# Designing a minibinder against ribosomal RNA small subunit methyltransferase D

The target was ribosomal RNA small subunit methyltransferase D from Pseudomonadota.

Target sequence: MAQANKGVNKLRIIGGEWRSRQLPFIDAPSLRPTPNRVRETLFNWLQGDIAGARCLDLFAGSGAIAFEALSRYAAEVVLVEMHKKAAKQLTENLSILEGESESRGLVVNQDALKYVASSPEPFDVIFLDPPYRKNFLPTVLDQVNSLALLKPGGVIYLEHEREESFDWSDWGLEVIKQSKAGQVMCFLLKKGA

Starting binder sequence: SALEYQREYFREFGRIYNQYYDGDNRIYSAYVEREDEYGRPRYYYMELQKTEDGYDLYVEELQ

Predicted structure:
């Protein structure tokens, strides 16, 4: 009768203008939203960085992080998502959230590395939660650095598997916050002036 | 970039709603509100595609 995974899975916006709003997301492993507790911690770290900011969510997925940033008054968020159905769901959710307001969210259905290679205008805040592939995070960070996609004084939030280890100074980044969540390390990194 | 031009073109046309970029086909799309000569709002669905030689525009006025 009912299809597996047809059920409505919802993410909830935690704070800001759209607090408590619930939005559907596509139920697939790589598209599930960042847990509420993790998002709450992240945006507590980002107090003072989000309002008025131009943000990039390079692996947008369900949009949980991007929608939270918009709800907390980011001036613009670009949501990059290569999965076509997920990108369409993001666009539908933004239509619901934005209502009669002019758009502040832009969904880009494109491969993340291709998008970065197009050399977009720089960002104040970049969110990186890439798929777990060998050398993928360093590849992204190399391009972000070489193409100057993070403004001076800007911040990057990223996640990686605990067994990975990086020297953030290789990209001119310094650790501002970090935490451990099971098998994942989470970092807030800042670019020097 | 091409996308920055596509977005700027739409902003010059009107107020942008529900924007989207199809990266594989290089198509920027959105719903756009533009006032007519009498100040009345008109609503459009628009697409602007980057091609090898320039840009292809599609506009459909909504009722």
């Amino acid at each position: 009768m009912a299809q597996a995974n047809k059920g409505v899975n919802k993410l909830r916006i935690i704070g800001g203008e759209w607090r408590s709003r619930q939005l559907p997301f596509i139920d697939a492993p790589s598209l599930r939203p960042t847990p509420n507790r993790v998002r709450e911690t992240l945006f507590n770290w980002l107090q003072g960085d989000i309002a008025g900011a131009r943000c990039l969510d390079l692996f947008a997925g369900s949009g949980a992080i991007a929608f939270e940033a918009l709800s907390r008054y980011a001036a613009e968020v670009v949501l990059v998502e290569m999965h076509k159905k997920a990108a369409k769901q993001l666009t539908e959710n933004l239509s619901i959230l934005e209502g009669e307001s002019e758009s502040r969210g832009l969904v880009v259905n494109q491969d993340a590395l291709k998008y970065v290679a197009s050399s977009p205008e720089p960002f104040d805040v970049i969110f990186l939660d890439p798929p777990y592939r060998k050398n993928f995070l360093p590849t992204v960070l190399d391009q972000v650095n070489s193409l100057a996609l993070l403004k001076p004084g800007g911040v990057i939030y990223l996640e990686h598997e605990r067994e990975e280890s990086f020297d953030w100074s290789d990209w001119g980044l310094e650790v501002i916050k970090q935490s451990k969540a099971g098998q994942v390390m989470c970092f807030l990194l800042k670019k020097g002036a | 970039s091409a996308l920055e031009y596509q977005r700027e073109y739409f902003r010059e046309f009107g107020r942008i709603y529900n924007q989207y970029y199809d990266g594989d086909n290089r198509i920027y799309s959105a719903y756009v509100e533009r006032e007519d000569e009498y100040g009345r709002p008109r609503y459009y669905y628009m697409e602007l595609q980057k091609t090898e030689d320039g840009y292809d525009l599609y506009v459909e006025e909504l009722q």

All structures and binding outcomes described here were computed, not measured.

## The binder's helix and first strand

The first mutant combined R7H, Y17N and D22N. In the starting design, which served as the reference, R7 formed a salt bridge with target E76 and lay against target L106, near the like-charged R54. Y17 rested on target E100, S101 and E102, while D22 grazed target N109.

Predicted binding was greatly diminished, and no reliable bound structure emerged. Histidine is shorter than arginine and mostly uncharged, and asparagine lacks tyrosine's broad ring, so both the salt bridge and the loop packing may have suffered.

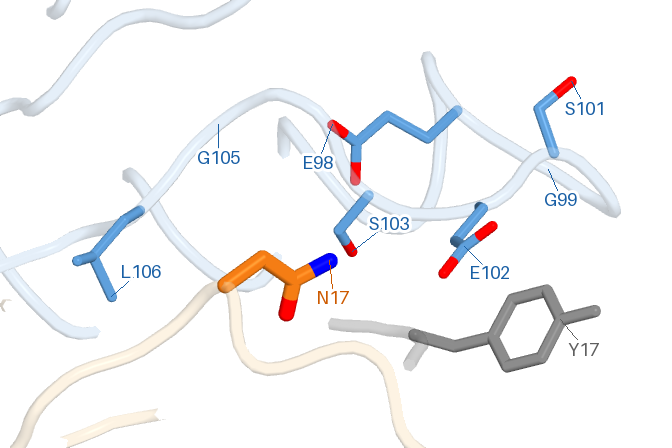
Y17N overlaid on the reference pose near target S101, E102 and S103, with the old side chain gray, the new one orange and target residues blue. Dashes in these pictures mark polar contacts in a single prediction; only those that persist from model to model count as bonds in the text.

The next edits were R15M, Q19L and Y21D. R15 formed a salt bridge with target E102. Q19 lay against target S103, G105 and L106 and hydrogen-bonded to the G105 backbone. Y21 covered target V108 and paired its backbone with V107 and N109.

These edits sharply weakened predicted affinity, leaving the binder's placement uncertain. Methionine cannot form a salt bridge, leucine's side chain cannot hydrogen-bond, and aspartate would put charge against a hydrophobic valine. Any of these could have contributed.

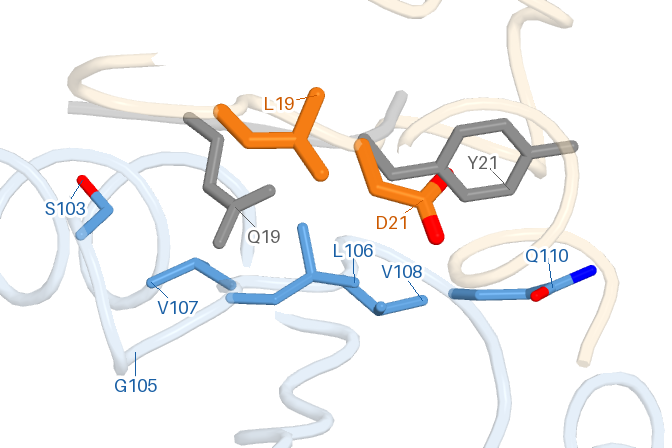
Q19L and Y21D overlaid on the reference pose beside target G105, L106, V107 and V108.

S1N, Y43R and V59I came next. S1 only brushed target S118, and Y43 and V59 had no lasting contact with the target.

The combination improved predicted binding and became the reference. N1 hydrogen-bonded to both the side chain and backbone of target S118, and binder N18 gained a hydrogen bond to target S95. R43 and I59 made no steady contact. Asparagine's longer reach plausibly helped, although its effect was not isolated.

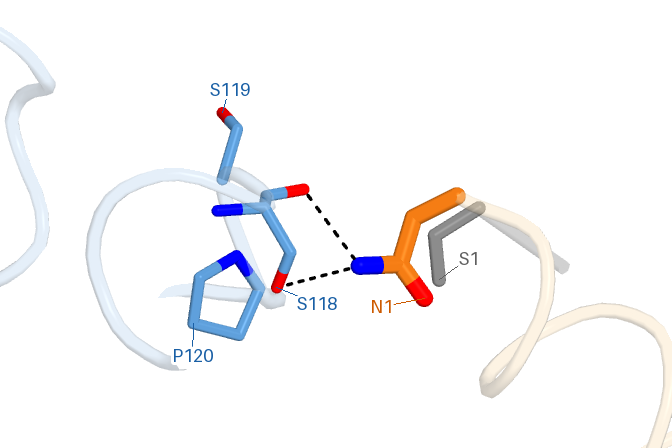
S1N beside target S118, S119 and P120.

Another mutant carried E4I, I16F and D22S. E4 rested against target E121, I16 paired its backbone with target S103, and D22 lay at the edge of target N109.

The binder was predicted to bind far worse and had no dependable pose. The earlier contacts offered little explanation, particularly as phenylalanine could in principle make the same backbone bond as isoleucine.

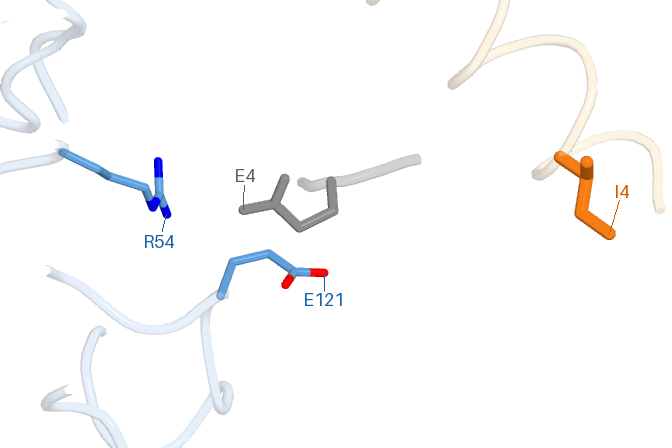
E4I overlaid on the reference pose near target R54 and E121.

R7N, I16Y and Q19W altered the residues that, respectively, bridged to target E76, paired with target S103 and bonded to the backbone of target G105.

Modelled binding was much diminished. N7 lost the salt bridge and only skimmed target L106. Y16 kept its backbone pairing and added packing on target E102 and S103. W19 spread over target L106, V107 and V108 but lost the G105 bond. Elsewhere, binder R15 and R43 engaged target E100, while N1 released target S118. The added contacts apparently could not replace the lost polar ones.

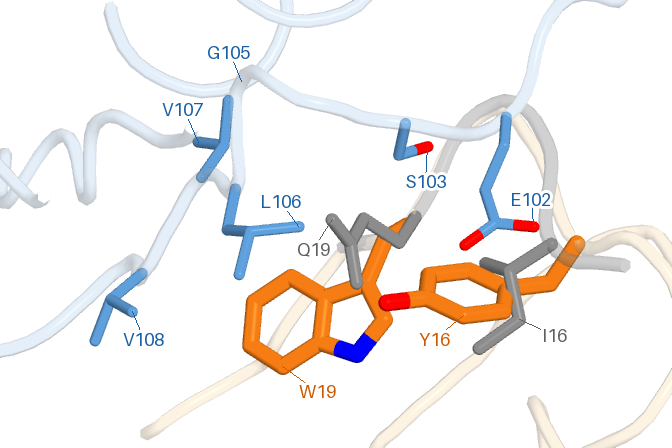
Q19W and I16Y along target E102, S103 and G105 through V108.

## The helix and outlying loops

Y9Q and E12A in the helix were combined with Y38D in a loop. None of the original residues touched the target consistently.

This set improved predicted affinity and was carried forward as the reference. The new residues made no steady contacts either, and binder N18 lost its hold on target S95, so the contacts did not explain the gain. Alanine favors helices, and A12 may have steadied the fold.

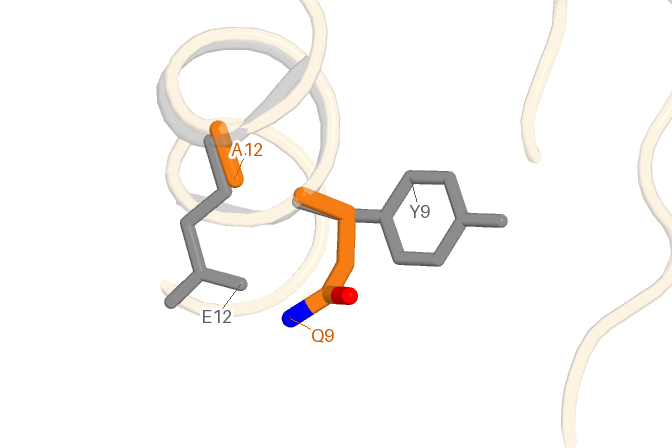
Y9Q and E12A, with no target residue close enough to be drawn.

A2V, E52P and E61Q changed positions in the helix, a loop and the fourth strand, all without regular target contact.

The mutant left predicted binding about where it was, and the reference was kept. The replacements also stayed clear of the target, suggesting that the interface was indifferent to this combination.

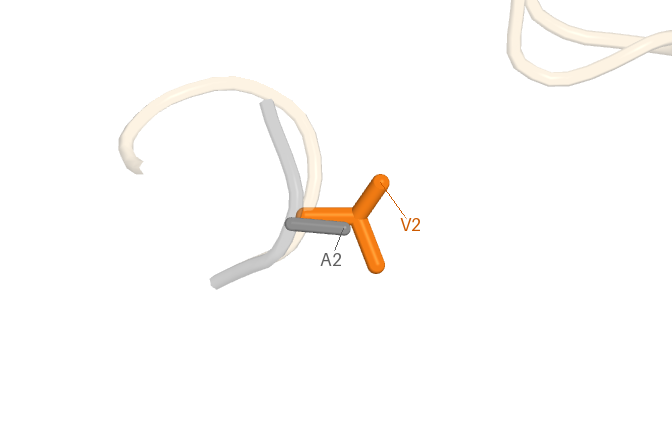
A2V, with no target residue in drawing range.

## The paired strand and its neighbors

N1Y, Q19Y and D22E were tested together. N1 hydrogen-bonded to target S118, Q19 to the backbone of target G105, and D22 lightly touched target N109.

The binder ended up with far worse predicted binding and no trustworthy placement. Rigid aromatic rings had replaced two amides and perhaps could not reproduce their hydrogen-bond geometry.

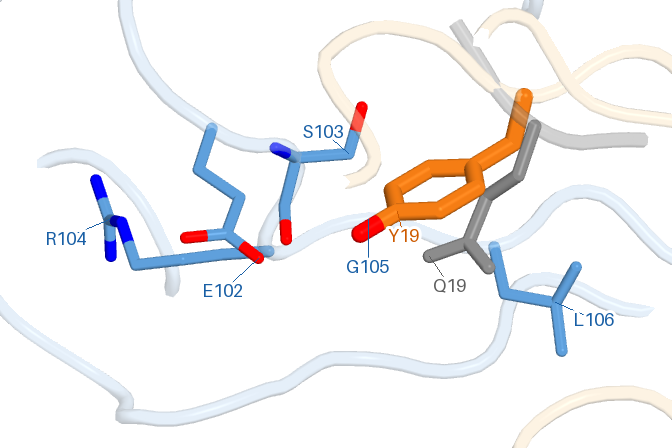
Q19Y overlaid on the reference pose near target S103, R104, G105 and L106.

Q19Y was then paired with L3W and Y20F. Besides Q19's bond to target G105, the contacts involved were L3's glancing touch on target L106 and V108, and Y20's packing against target A87, T91, V107 and N109.

Predicted binding was again greatly diminished, with no well-defined complex. Tryptophan may have crowded position 3, and phenylalanine removed a hydroxyl from a partly polar site. Q19Y was a shared suspect with the previous mutant, but was never tested alone.

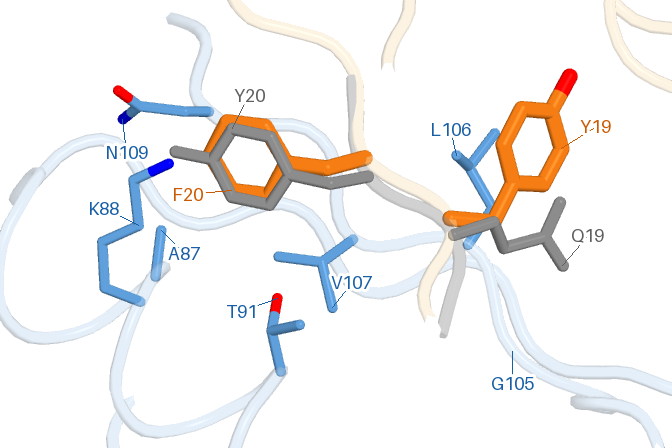
Y20F and Q19Y near target A87, T91, G105, V107 and N109.

The following mutant contained L3M, R7L and N18Q. L3 skimmed target L106 and V108, R7 bridged to target E76, and the backbone of N18 bonded to target S103.

The edits severely weakened computed affinity, and the pose was unresolved. Leucine might still have packed against target L106, but it could not pair with E76. Like histidine and asparagine before it, it lacked arginine's long, positively charged side chain, a possible common cause.

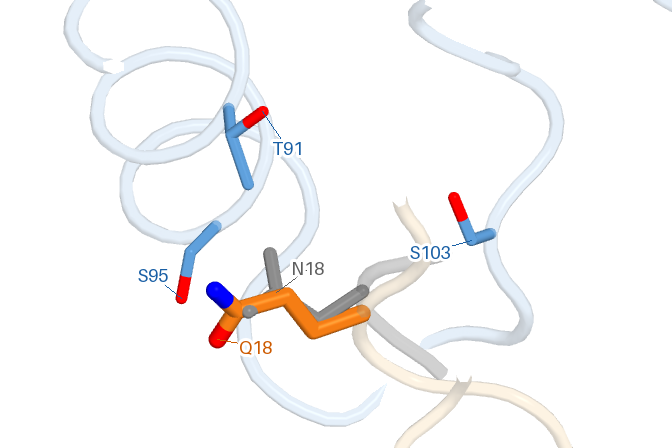
N18Q near target T91, S95 and S103.

L3M appeared again with Y17R and G23K. L3 sat at the margin of target L106 and V108, Y17 lay on the target's E100–E102 loop, and G23 paired its backbone with target N109.

This combination strongly impaired predicted binding and yielded no credible pose. Arginine might seem suited to an acidic loop, but it sacrificed tyrosine's ring. Lysine may also have restricted a backbone shape that glycine adopted easily.

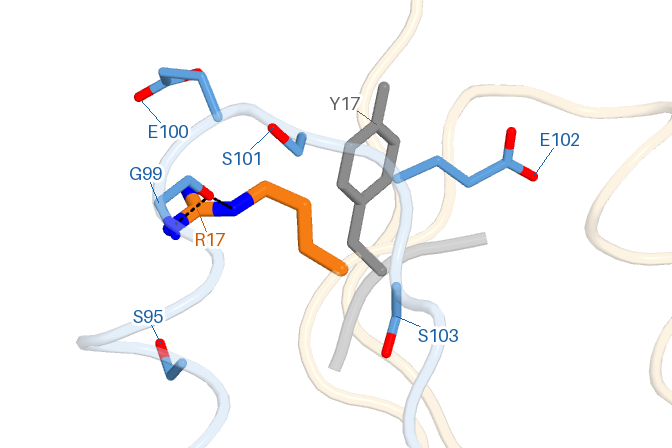
Y17R beside target E100, S101 and E102.

## The binder's other strands

A2V and E61Q were retested alongside Y31H, in the second strand. None of the three original residues had a persistent target contact.

The binder was predicted to bind about as well as before, so the reference stood. The new residues stayed off the target. However, binder R15 bonded to the backbone of target E100 and R43 formed a salt bridge with that glutamate, while Y17 left target S101 and E102. These gains and losses may have balanced.

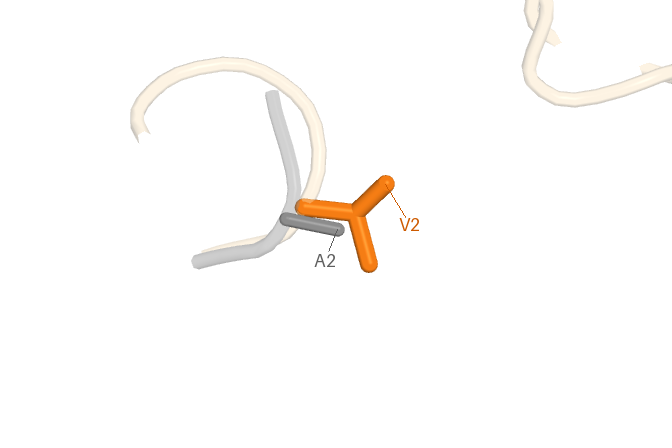
A2V, with no target residue near enough to show.

E33L, D56S and E61Q each removed an acidic side chain that had no steady target contact.

Predicted binding was enhanced, and this mutant became the reference. L33 just reached target E100, while S56 and Q61 made no lasting contact. R15 and R43 again engaged target E100, Y17 left target S101 and E102, and N18 lost its bond to target S103. A similar rearrangement had just brought no gain, and E61Q had appeared in two neutral mutants. Removing further negative charge, especially near the acidic target loop, was a plausible explanation.

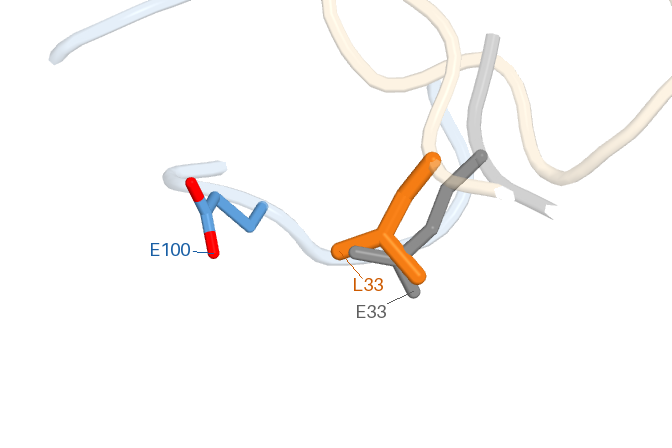
E33L beside target E100.

I27L and T51I were combined with R43Y, which restored the starting tyrosine. I27 and T51 had no stable target contacts, but R43 now bridged to target E100.

The changes greatly weakened predicted affinity. None of the new residues held the target. The salt bridge disappeared, as did the hydrogen bonds from R15 to target E100 and from Y20 to target N109, although Y17 and N18 recovered earlier contacts. R43 had probably become useful in this background, though the accompanying edits could have contributed.

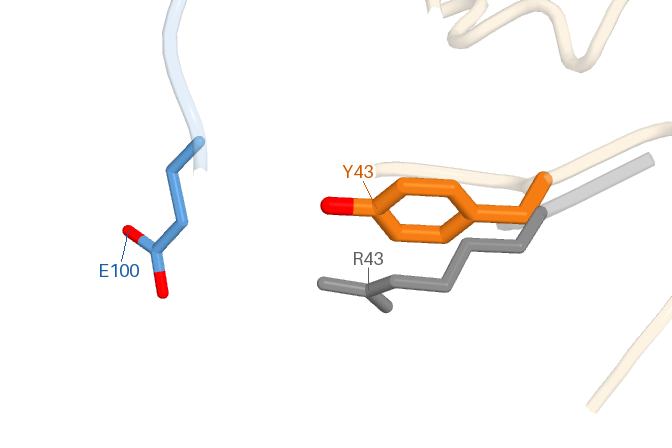
R43Y near target E100.

## The ends of the paired strand

R15H, Y17M and G23N altered both ends of the first strand. R15 bonded to the backbone of target E100 and lay against target E102, Y17 rested on target E100, and G23 paired with target N109.

The mutant markedly impaired modelled binding. H15 and M17 retained the packing, and N23 kept its backbone pairing while adding a hydrogen bond to target Q110. However, H15 lost the E100 bond and binder Y20 lost its bond to target N109. Those losses, and the removal of positive charge beside the acidic loop, may have outweighed the new contact.

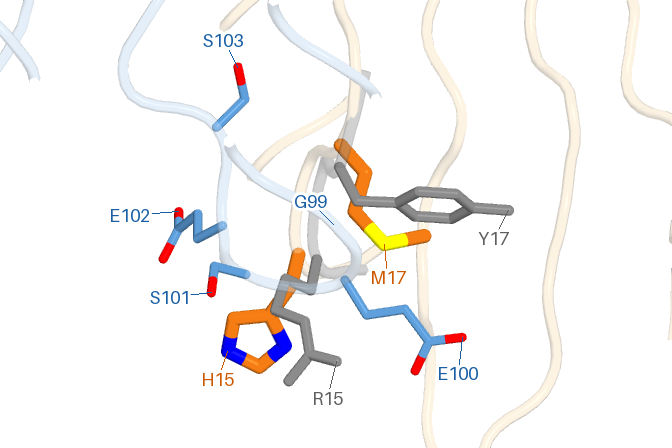
R15H and Y17M along target E100, S101 and E102.

N1T, I16G and D24S replaced residues that, respectively, bonded to the backbone of target S118, paired with target S103 and grazed target N109.

The binder was expected to bind far worse, and its position could not be established. Glycine is a poor strand former and may have loosened the pairing, while threonine may have been too short to reach S118.

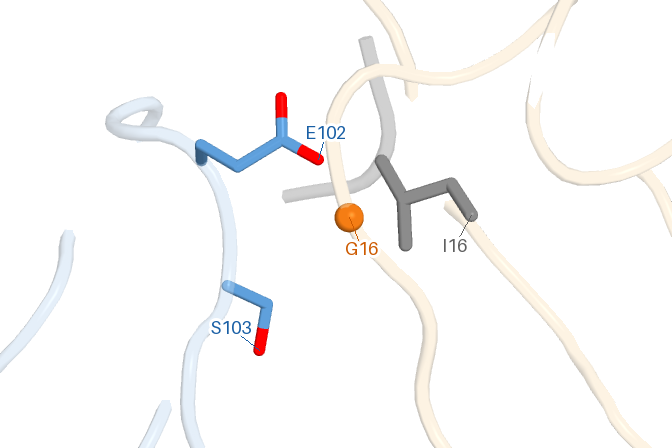
I16G overlaid on the reference pose beside target E102 and S103.

R15Y, I16H and D24Q were also combined. R15 held the backbone of target E100, I16 paired with target S103, and D24 made only slight contact with target N109.

Predicted binding was greatly diminished, without a convincing complex. Tyrosine removed the positive charge at position 15. Histidine, like phenylalanine, tyrosine and glycine before it, lacked isoleucine's β-branching, which may have helped keep the strand extended.

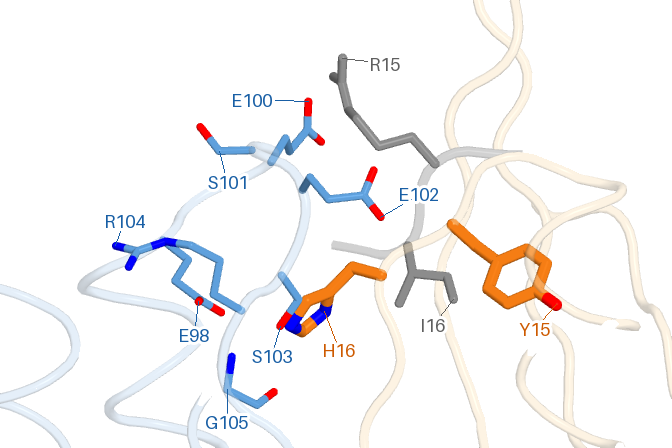
I16H and R15Y overlaid on the reference pose near target E100, E102 and S103.

## What the target wants from a binder

The best design carried S1N, Y9Q, E12A, E33L, Y38D, Y43R, D56S, V59I and E61Q. It had a confidently modelled interface and was predicted to bind far better than the starting design.

Final binder sequence: NALEYQREQFRAFGRIYNQYYDGDNRIYSAYVLREDEDGRPRRYYMELQKTEDGYSLYIEQLQ

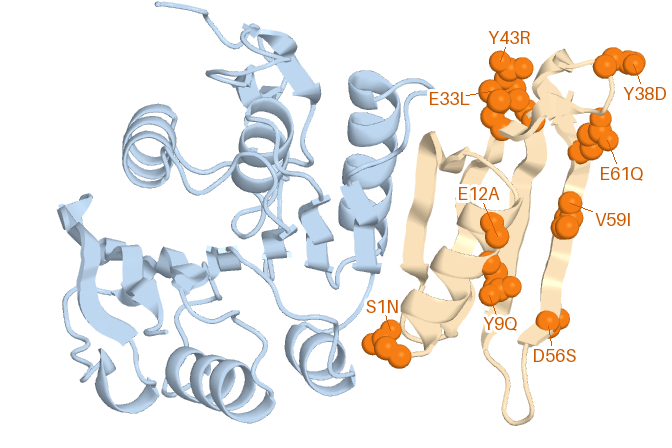
The final complex, with the target pale blue, the binder pale orange and side chains that differ from the start shown as orange spheres.

The predictions favored a binder strand paired with the target's backbone, through I16 at target S103, Y21 at target V107 and N109, and G23 at target N109. Along it, they favored a β-branched residue at 16, glycine at 23, and amides at 18 and 19 to bond with the backbones of target T91 and G105. Tyrosines suited position 17 against target E100, position 20 among target A87, T91, V107 and N109, and position 21 over target V108.

Around this strand, the favored designs matched target acids with arginines: R7 at target E76, and R15 and R43 at target E100. N1 supplied a hydrogen bond to target S118, and E4 rested against target E121.

Because edits always came in groups, these individual preferences were inferences. Overall, the predictions argued against removing those arginines, placing hydrophobic or aromatic residues at 19, or remodelling the paired strand. They favored preserving it and adjusting the periphery, including trimming negative charge near the target's acidic loop.